The surface this binder covers is a patch of strands and loops, with a few helical residues along its edge, where hydrophobic side chains mix with serines and charged groups. It belongs to the UPF0301 protein F4X92_11570 from Gammaproteobacteria, and the binder is a 69-residue minibinder. Every structure and every effect on binding described here comes from computer prediction, with nothing measured.

Target sequence: MESLQNRFLISMPQLLSEEFSKSVVLMCHHDDGGAIGIIINKATSHYIGEIFSEMDIITTIDTYAKQPVLNGGPLSQELGLVIHNGRESRWKSSLKVDNGLCLTSSKEILADMAAGSGPERALVTFGYASWAPGQLESEIRENSWLTAPVDHEILFSTPFQDRWHRSAAILGIDINQISGQFGHA

Starting binder: REYNLEAEAIDRLRVLALLAKEDMKEEGVYEDLQKELGEEIGKEDPKDLVKRLAKKYAKPFFEDAIIFN

Structure prediction before any mutation:
Amino acid sequence: MESLQNRFLISMPQLLSEEFSKSVVLMCHHDDGGAIGIIINKATSHYIGEIFSEMDIITTIDTYAKQPVLNGGPLSQELGLVIHNGRESRWKSSLKVDNGLCLTSSKEILADMAAGSGPERALVTFGYASWAPGQLESEIRENSWLTAPVDHEILFSTPFQDRWHRSAAILGIDINQISGQFGHA
Amino acid sequence: REYNLEAEAIDRLRVLALLAKEDMKEEGVYEDLQKELGEEIGKEDPKDLVKRLAKKYAKPFFEDAIIFN
């Protein structure tokens, strides 16, 4: 199976996991050692401005302050991860996902975002999802996930509650039409 | 869907190392971390192993990480 890095995973309706039900996952890394992904459509009750305040970051621009913080997955929920369209060389602890798409865990990106010198578009998430070697490939074979190209408007601009439906629509699929499917093939 | 807490600690170190990989390779320590992790896994408590390896190889690269308690 070719790498699914820089793909959306879109949970099929039969995936009833509490963490992954109706989820869209940005795949940040996938090789024969496993995979790392971040859920992009599950907002928390917290805002990015609260993260700035708790970390004593001086805010001079409020561009991000009222944007929700996302629950990126069940693992390491204390770990903040910023998905953004800046260059990977601008901040330490950065993983390039694709041209124009980067994952960063550095306090410096938060400071830059609060000062108006951060990336143009960003999401702040806490936690991630992980797949053991072979696990993602098995889940794909079992039809637990659809895979779609990343769409930057879905990733950065589409309302969170619409991302699941909109991501399936990239494939020409109305995911709500198959939500009630209970038969077998 | 569910890992034990010991496996989660090792996985977190792997994720942090992936994030810092290029900086660690520039300092010549990424492969050393991967080698020692592979040799020492299973020989001590995973949380103690992760704390020791993070301190030994990766502390400068992880000190700026976004950690929120």
């Amino acid at each position: 199976m070719e790498s699914l890095q820089n793909r959306f995973l879109i949970s099929m309706p039969q995936l009833l996991s509490e963490e992954f039900s109706k989820s869209v996952v940005l795949m940040c890394h996938h090789d024969d050692g496993g995979a790392i992904g971040i859920i992009i459509n599950k907002a928390t009750s917290h805002y990015i401005g609260e993260i700035f305040s708790e970390m004593d970051i001086i805010t001079t621009i409020d561009t991000y302050a009222k944007q929700p913080v996302l629950n990126g997955g069940p693992l390491s929920q204390e770990l903040g991860l910023v998905i953004h369209n800046g260059r990977e060389s601008r901040w330490k602890s950065s993983l390039k996902v694709d041209n124009g798409l980067c994952l960063t865990s550095s306090k410096e990106i938060l400071a830059d975002m609060a000062a108006g010198s951060g990336p143009e578009r960003a999401l702040v998430t806490f936690g991630y999802a992980s797949w053991a070697p072979g696990q993602l490939e098995s889940e794909i074979r079992e039809n637990s996930w659809l895979t779609a190209p990343v769409d930057h408007e879905i990733l950065f601009s589409t309302p969170f509650q619409d991302r699941w439906h909109r991501s399936a629509a990239i494939l020409g699929i109305d995911i709500n039409q198959i939500s009630g499917q209970f038969g077998h093939a | 869907r569910e890992y034990n807490l010991e496996a989660e600690a090792i996985d977190r170190l792997r994720v942090l190392a992936l994030l810092a990989k290029e900086d660690m390779k520039e300092e010549g320590v990424y492969e050393d971390l991967q080698k020692e992790l592979g040799e020492e896994i299973g020989k001590e408590d995973p949380k103690d192993l992760v704390k020791r390896l993070a301190k030994k190889y990766a502390k400068p690269f992880f000190e700026d990480a976004i950690i929120f308690n």

At the start, the binder's first helix lies across the target's I36, L79 and Y128, while its C-terminal tail runs alongside the target's E78 to G80 and S105 to K107. Each round makes one or more replacements in the best design so far and is judged against that design.

We begin with R12Y/L18Y in the first helix. The binder's R12 rests against the target's S76 and forms a salt bridge with E78, while its L18 leans on the target's H29. This variant is predicted to bind less strongly, and it is dropped. Y12 touches S76 and L79, and Y18 hydrogen bonds to H29 and reaches I36, but the salt bridge is gone. Losing that charge pair may outweigh the new contacts, though either tyrosine could be responsible.

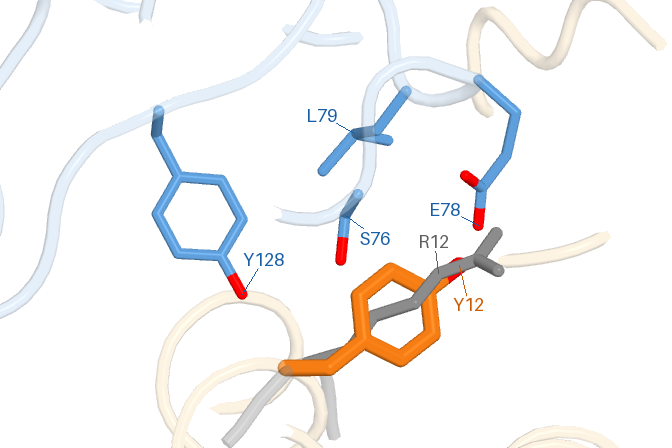
R12Y beside the target's S76, E78, L79 and Y128, with the old side chain in gray, the new one in orange and target residues in blue. Only one of the repeated predictions is pictured each time, with dashes for its possible hydrogen bonds; the description keeps to bonds found in a majority of the models.

Round two is D64N, in the tail. The binder's D64 makes a backbone hydrogen bond with the target's K107, and its negative charge sits close to E108. The predicted interaction is strengthened, making this the best design so far. N64 keeps the backbone bond and adds a hydrogen bond to the target's S106. Asparagine is nearly the same shape as aspartate but neutral, so it likely relieves the repulsion without disturbing the fit.

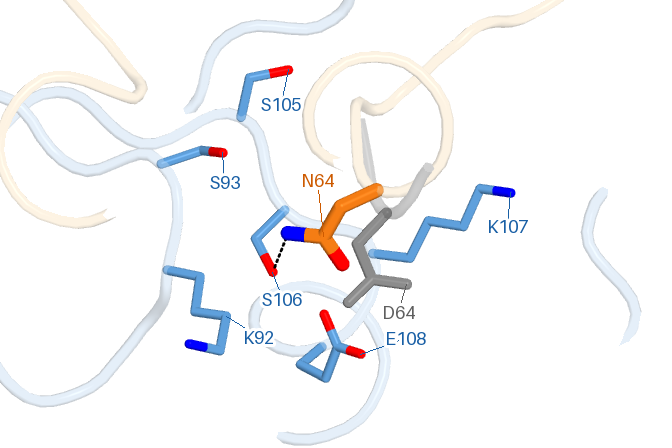
D64N near the target's S106, K107 and E108.

Round three tries E6L, at a helix position with no lasting contact with the target. Predicted binding falls sharply, and E6 stays. The leucine finds no partner either, while the binder's R1 loses its links to the target's S130 and E139, and its Y3 leaves L75. The effect seems indirect, perhaps a shift in how the binder's N-terminal end sits.

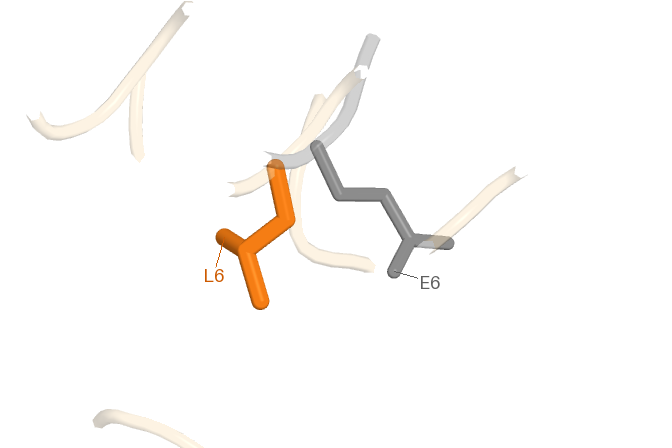
E6L, with no target residue close enough to be drawn.

Round four makes N64L, replacing the asparagine that hydrogen bonds to the target's S106 and the backbone of K107. This greatly impairs predicted binding and is discarded. The complex no longer has a reliable modelled arrangement, so there are no new contacts to read. A plausible explanation is that leucine, whose side chain cannot hydrogen bond, suits these polar surroundings poorly.

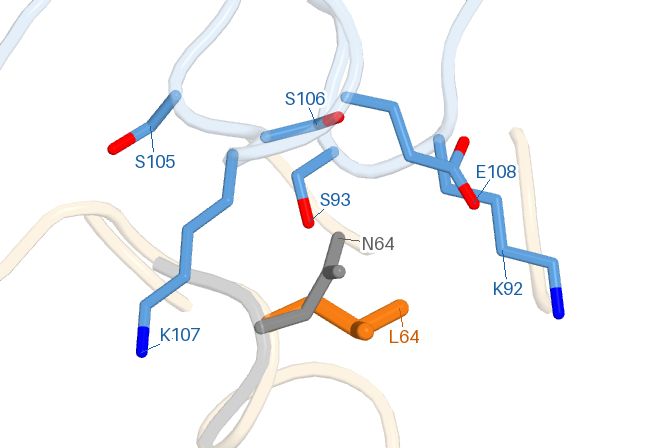
N64L among the target's S106, K107 and E108.

Round five pairs R14T/N64Q. The binder's R14 only grazes the target's G33, and N64 has its bonds to S106 and K107. With these replacements the binder is predicted to bind worse, so neither is kept. T14 makes no steady contact, Q64 holds K107 but misses S106, and the binder's D11 loses its hydrogen bond to Y128. Glutamine may be too long for this spot, although its effect cannot be separated from that of R14T.

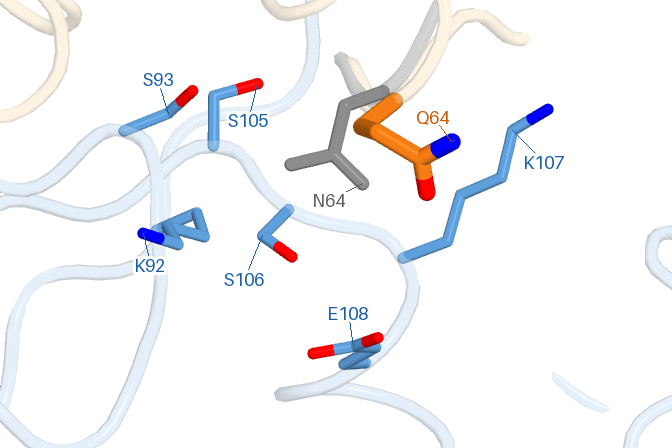
N64Q with the target's S106, K107 and E108.

Round six brings L13F/A65V. The binder's L13 has no regular contact with the target, and its A65 brushes L79, S105 and K107. The computed outcome is an improvement, and both replacements join D64N in the best design so far.

Neither new side chain adds an obvious contact, but the neighbors adjust. The binder's I66 now touches K107 and pairs backbone to backbone with S105, replacing its earlier bond to that serine. The backbone of its R12 gains a hydrogen bond to Y128, while N64 gives up S106 and bonds to E108. Valine favors an extended backbone and might help the tail lie like a strand, but the gain can only be credited to the pair.

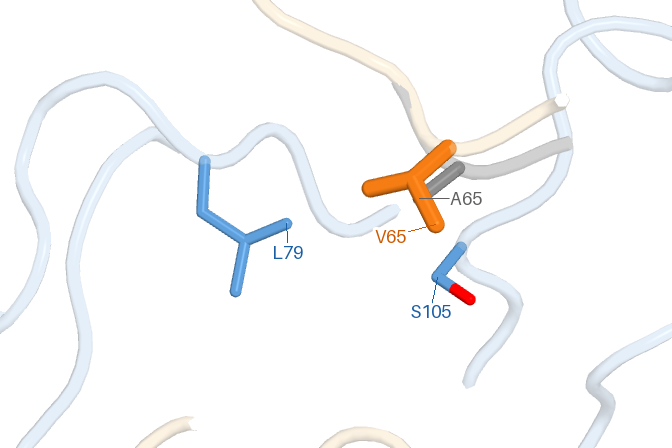
A65V next to the target's L79 and S105.

Round seven is R12G, removing the side chain that lies against the target's S76 and pairs with E78. The variant is expected to bind less strongly, and the arginine stays. G12 retains only the backbone bond to Y128, and the binder's E8 and D11 lose their hydrogen bonds to S76 and Y128. As with tyrosine, the missing salt bridge is a likely cost, and glycine may also loosen the helix.

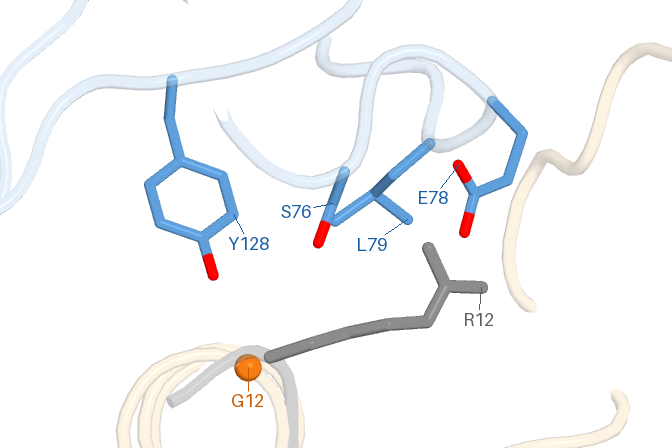
R12G facing the target's S76, E78, L79 and Y128.

Round eight combines E6L/R12G, changing a glutamate with no steady target contact and the arginine that engages S76, E78 and Y128. The modelled interaction is greatly weakened, and the pair is set aside. L6 still has no partner, and G12 now only skims Y128. The drop is larger than with R12G alone, suggesting that E6L adds a cost of its own.

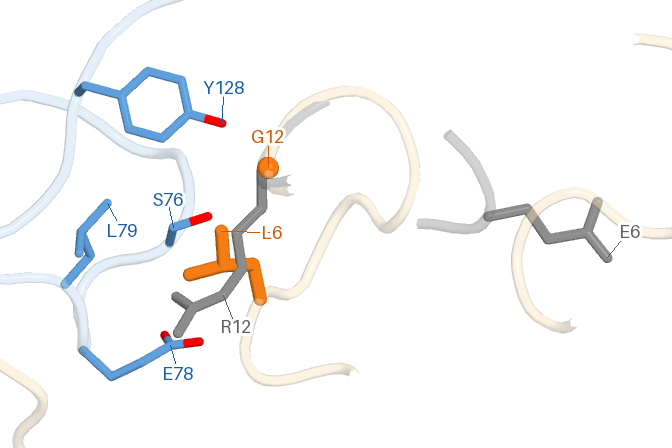
E6L/R12G, with the target's S76, E78, L79 and Y128.

Round nine takes E6L by itself, now in the design carrying L13F/A65V, where E6 still makes no lasting contact with the target. Predicted binding decreases, though less steeply than in round three, and E6 is again retained. The contacts do not explain it, since L6 makes none that last. The glutamate may help the binder hold its own shape or suit an exposed position.

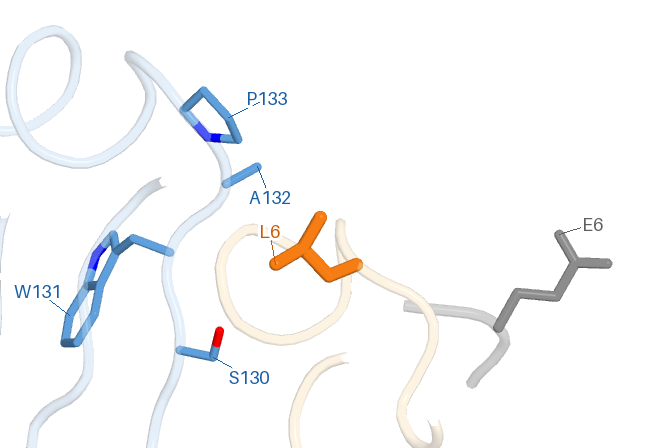
E6L near the target's S130, W131, A132 and P133, with the old binder laid onto the new pose.

Round ten turns to E8L. The binder's E8 lies against the target's L75 and hydrogen bonds to the backbone of S76. The replacement hardly moves predicted binding, so the best design so far is unchanged. L8 loses the hydrogen bond and only just reaches L75, which suggests that the glutamate's contacts contribute little.

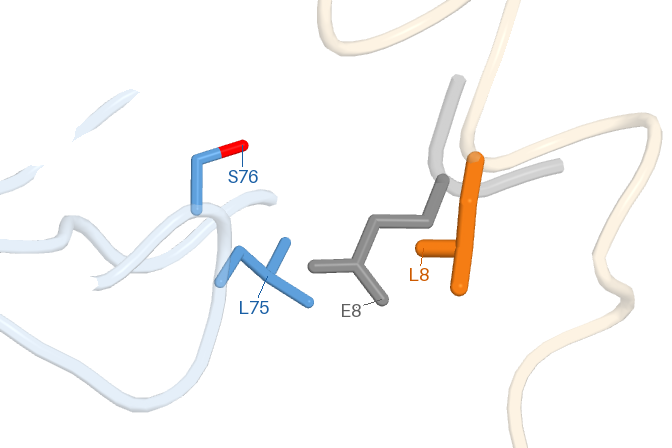
E8L beside the target's L75 and S76.

Round eleven tests E8L/R12E, replacing both the glutamate by the target's L75 and S76 and the arginine paired with E78. The binder is expected to bind worse, and the pair is not kept. L8 rests on L75 and E12 hydrogen bonds to S76, but E12 also puts a negative charge next to E78. Since E8L alone is roughly neutral, turning an attraction into a repulsion is the likelier cause.

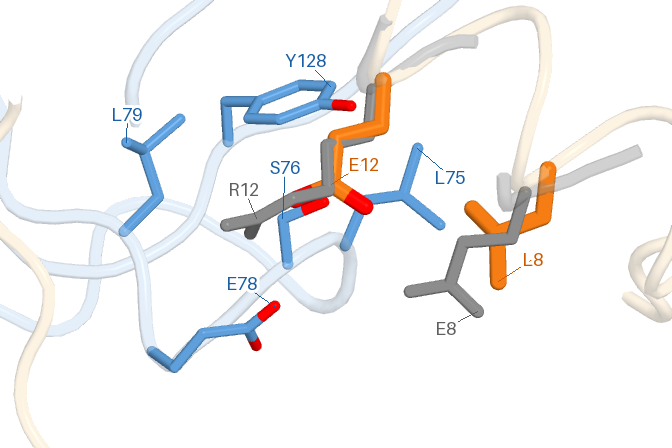
E8L/R12E with the target's L75, S76, E78, L79 and Y128.

Round twelve is E2T/L19H. The binder's E2 has no steady partner, while its L19 nestles against the target's S93 and L103 and makes a backbone bond with S94. The predicted result is a large loss, and both original residues stay. T2 remains out of contact. H19 keeps the backbone bond, adds a hydrogen bond to S93 and extends to L95, T104 and S105. A polar ring may be costly to bury among leucines despite those added contacts, though E2T could contribute too.

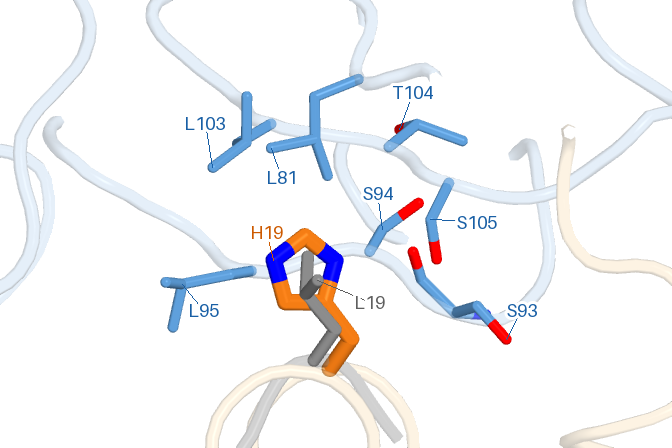
L19H among the target's S93, S94, L95, L103, T104 and S105.

Round thirteen makes L19Y alone, replacing the same leucine by the target's S93, S94 and L103. This variant is predicted to bind far less strongly and is dropped. Y19 touches L81, L95 and L103 and keeps the S94 bond, but it leaves S93. Farther away, the binder's E8 slips off L75 and its N64 loses the bond to E108. Taken with histidine, this suggests a site that fits leucine better than a bulkier ring with a polar group.

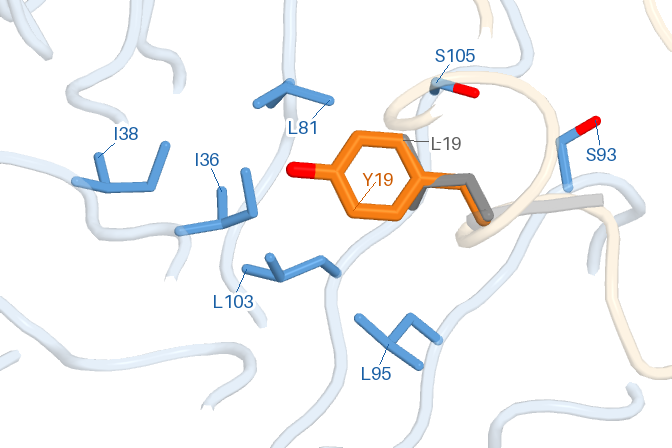
L19Y near the target's L81, S93, L95 and L103.

Round fourteen tries I66L in the tail. The binder's I66 pairs its backbone with the target's G80 and S105 and also contacts S106, K107, L110 and F126. The computed interaction is weakened, so isoleucine stays. L66 picks up M55 but loses F126 and the backbone-to-backbone pairing with S105, and the binder's F68 shifts away from E54. The two side chains are the same size, so shape likely matters: isoleucine branches closer to the backbone, which suits an extended chain.

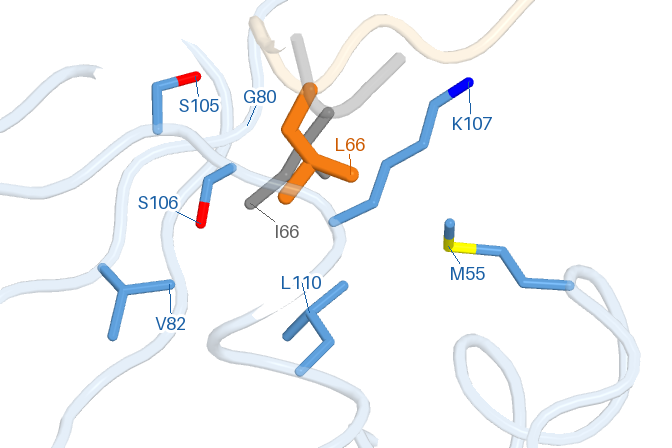
I66L with the target's M55, G80, S105, K107 and L110.

Round fifteen makes L16F/F68I. The binder's L16 sits on the target's L79, while its F68 lies against I51, E54 and F126 and makes a backbone bond with E78. Predicted binding goes down, and neither replacement is carried forward. F16 still touches L79. I68 keeps F126 and the backbone bond but no longer reaches I51 or E54. That lost coverage is a plausible cause, though L16F may share the responsibility.

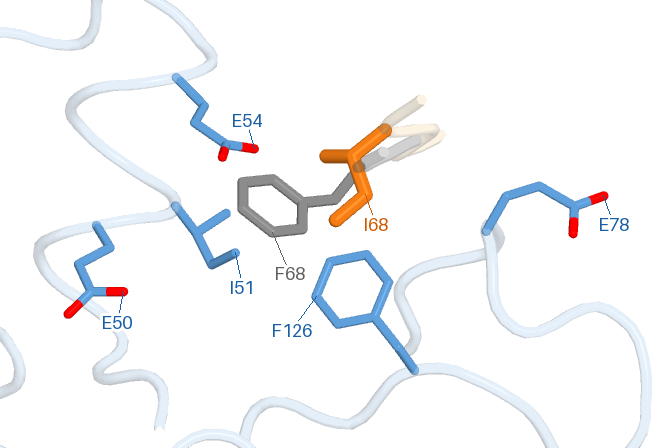
F68I near the target's I51, E54, E78 and F126.

Round sixteen is L18A/A20G. The binder's L18 contacts the target's H29 and L95, and its A20 lightly brushes S93. The pair severely impairs predicted binding and is discarded. No dependable bound arrangement emerges. Alanine removes hydrophobic bulk and glycine tends to destabilize a helix, so either or both could be at fault.

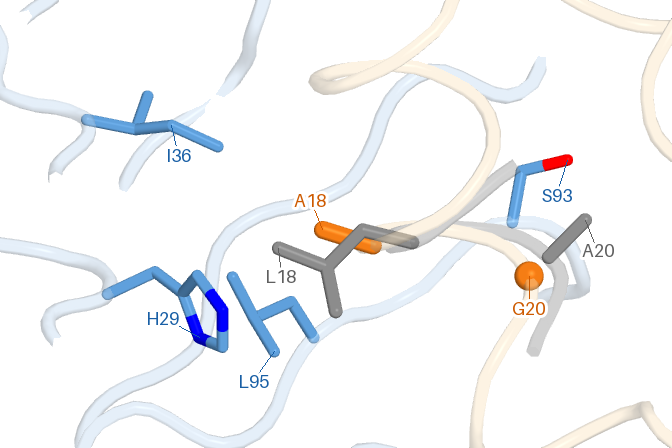
L18A/A20G with the target's H29, I36, S93 and L95.

The best design overall comes from round six and carries L13F/D64N/A65V. It is predicted to bind far better than the starting binder, and its interface is modelled with confidence.

Final binder: REYNLEAEAIDRFRVLALLAKEDMKEEGVYEDLQKELGEEIGKEDPKDLVKRLAKKYAKPFFENVIIFN

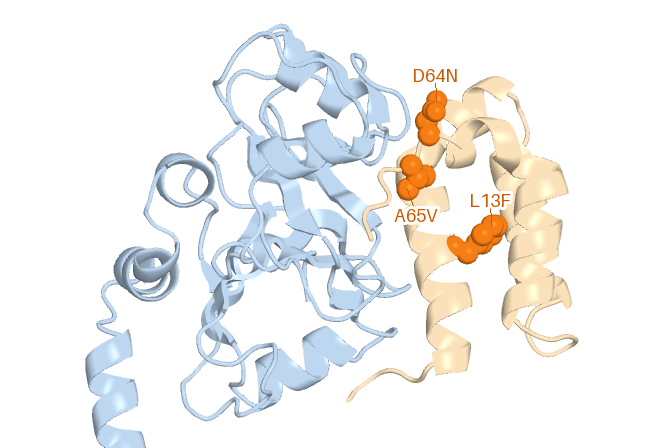
The final complex, with the target in pale blue, the binder in pale orange and the side chains that differ from the start as orange spheres.

For this target, the predictions favor a helix and an extended tail working together. On the helix, they favor arginine at binder position 12, opposite the target's E78, and leucine at 19, beside L103. The binder's V15, L16 and L18 supply further hydrophobic contact and D11 hydrogen bonds to Y128 and S130, though none of these is tested alone. Position 8 tolerates leucine, whereas position 6 does better with glutamate even without a steady target contact.

In the tail, the predictions favor a short, neutral, polar side chain at 64 near the target's E108, isoleucine at 66 with its backbone paired to G80 and S105, and probably an aromatic ring at 68 reaching I51 and F126. Phenylalanine at 13 and valine at 65 are favored as a pair. The predictions argue against negative charges facing the target's E78 or E108, leucine at binder positions 6 or 64, bulky polar rings at 19, and glycine in the contacting helix.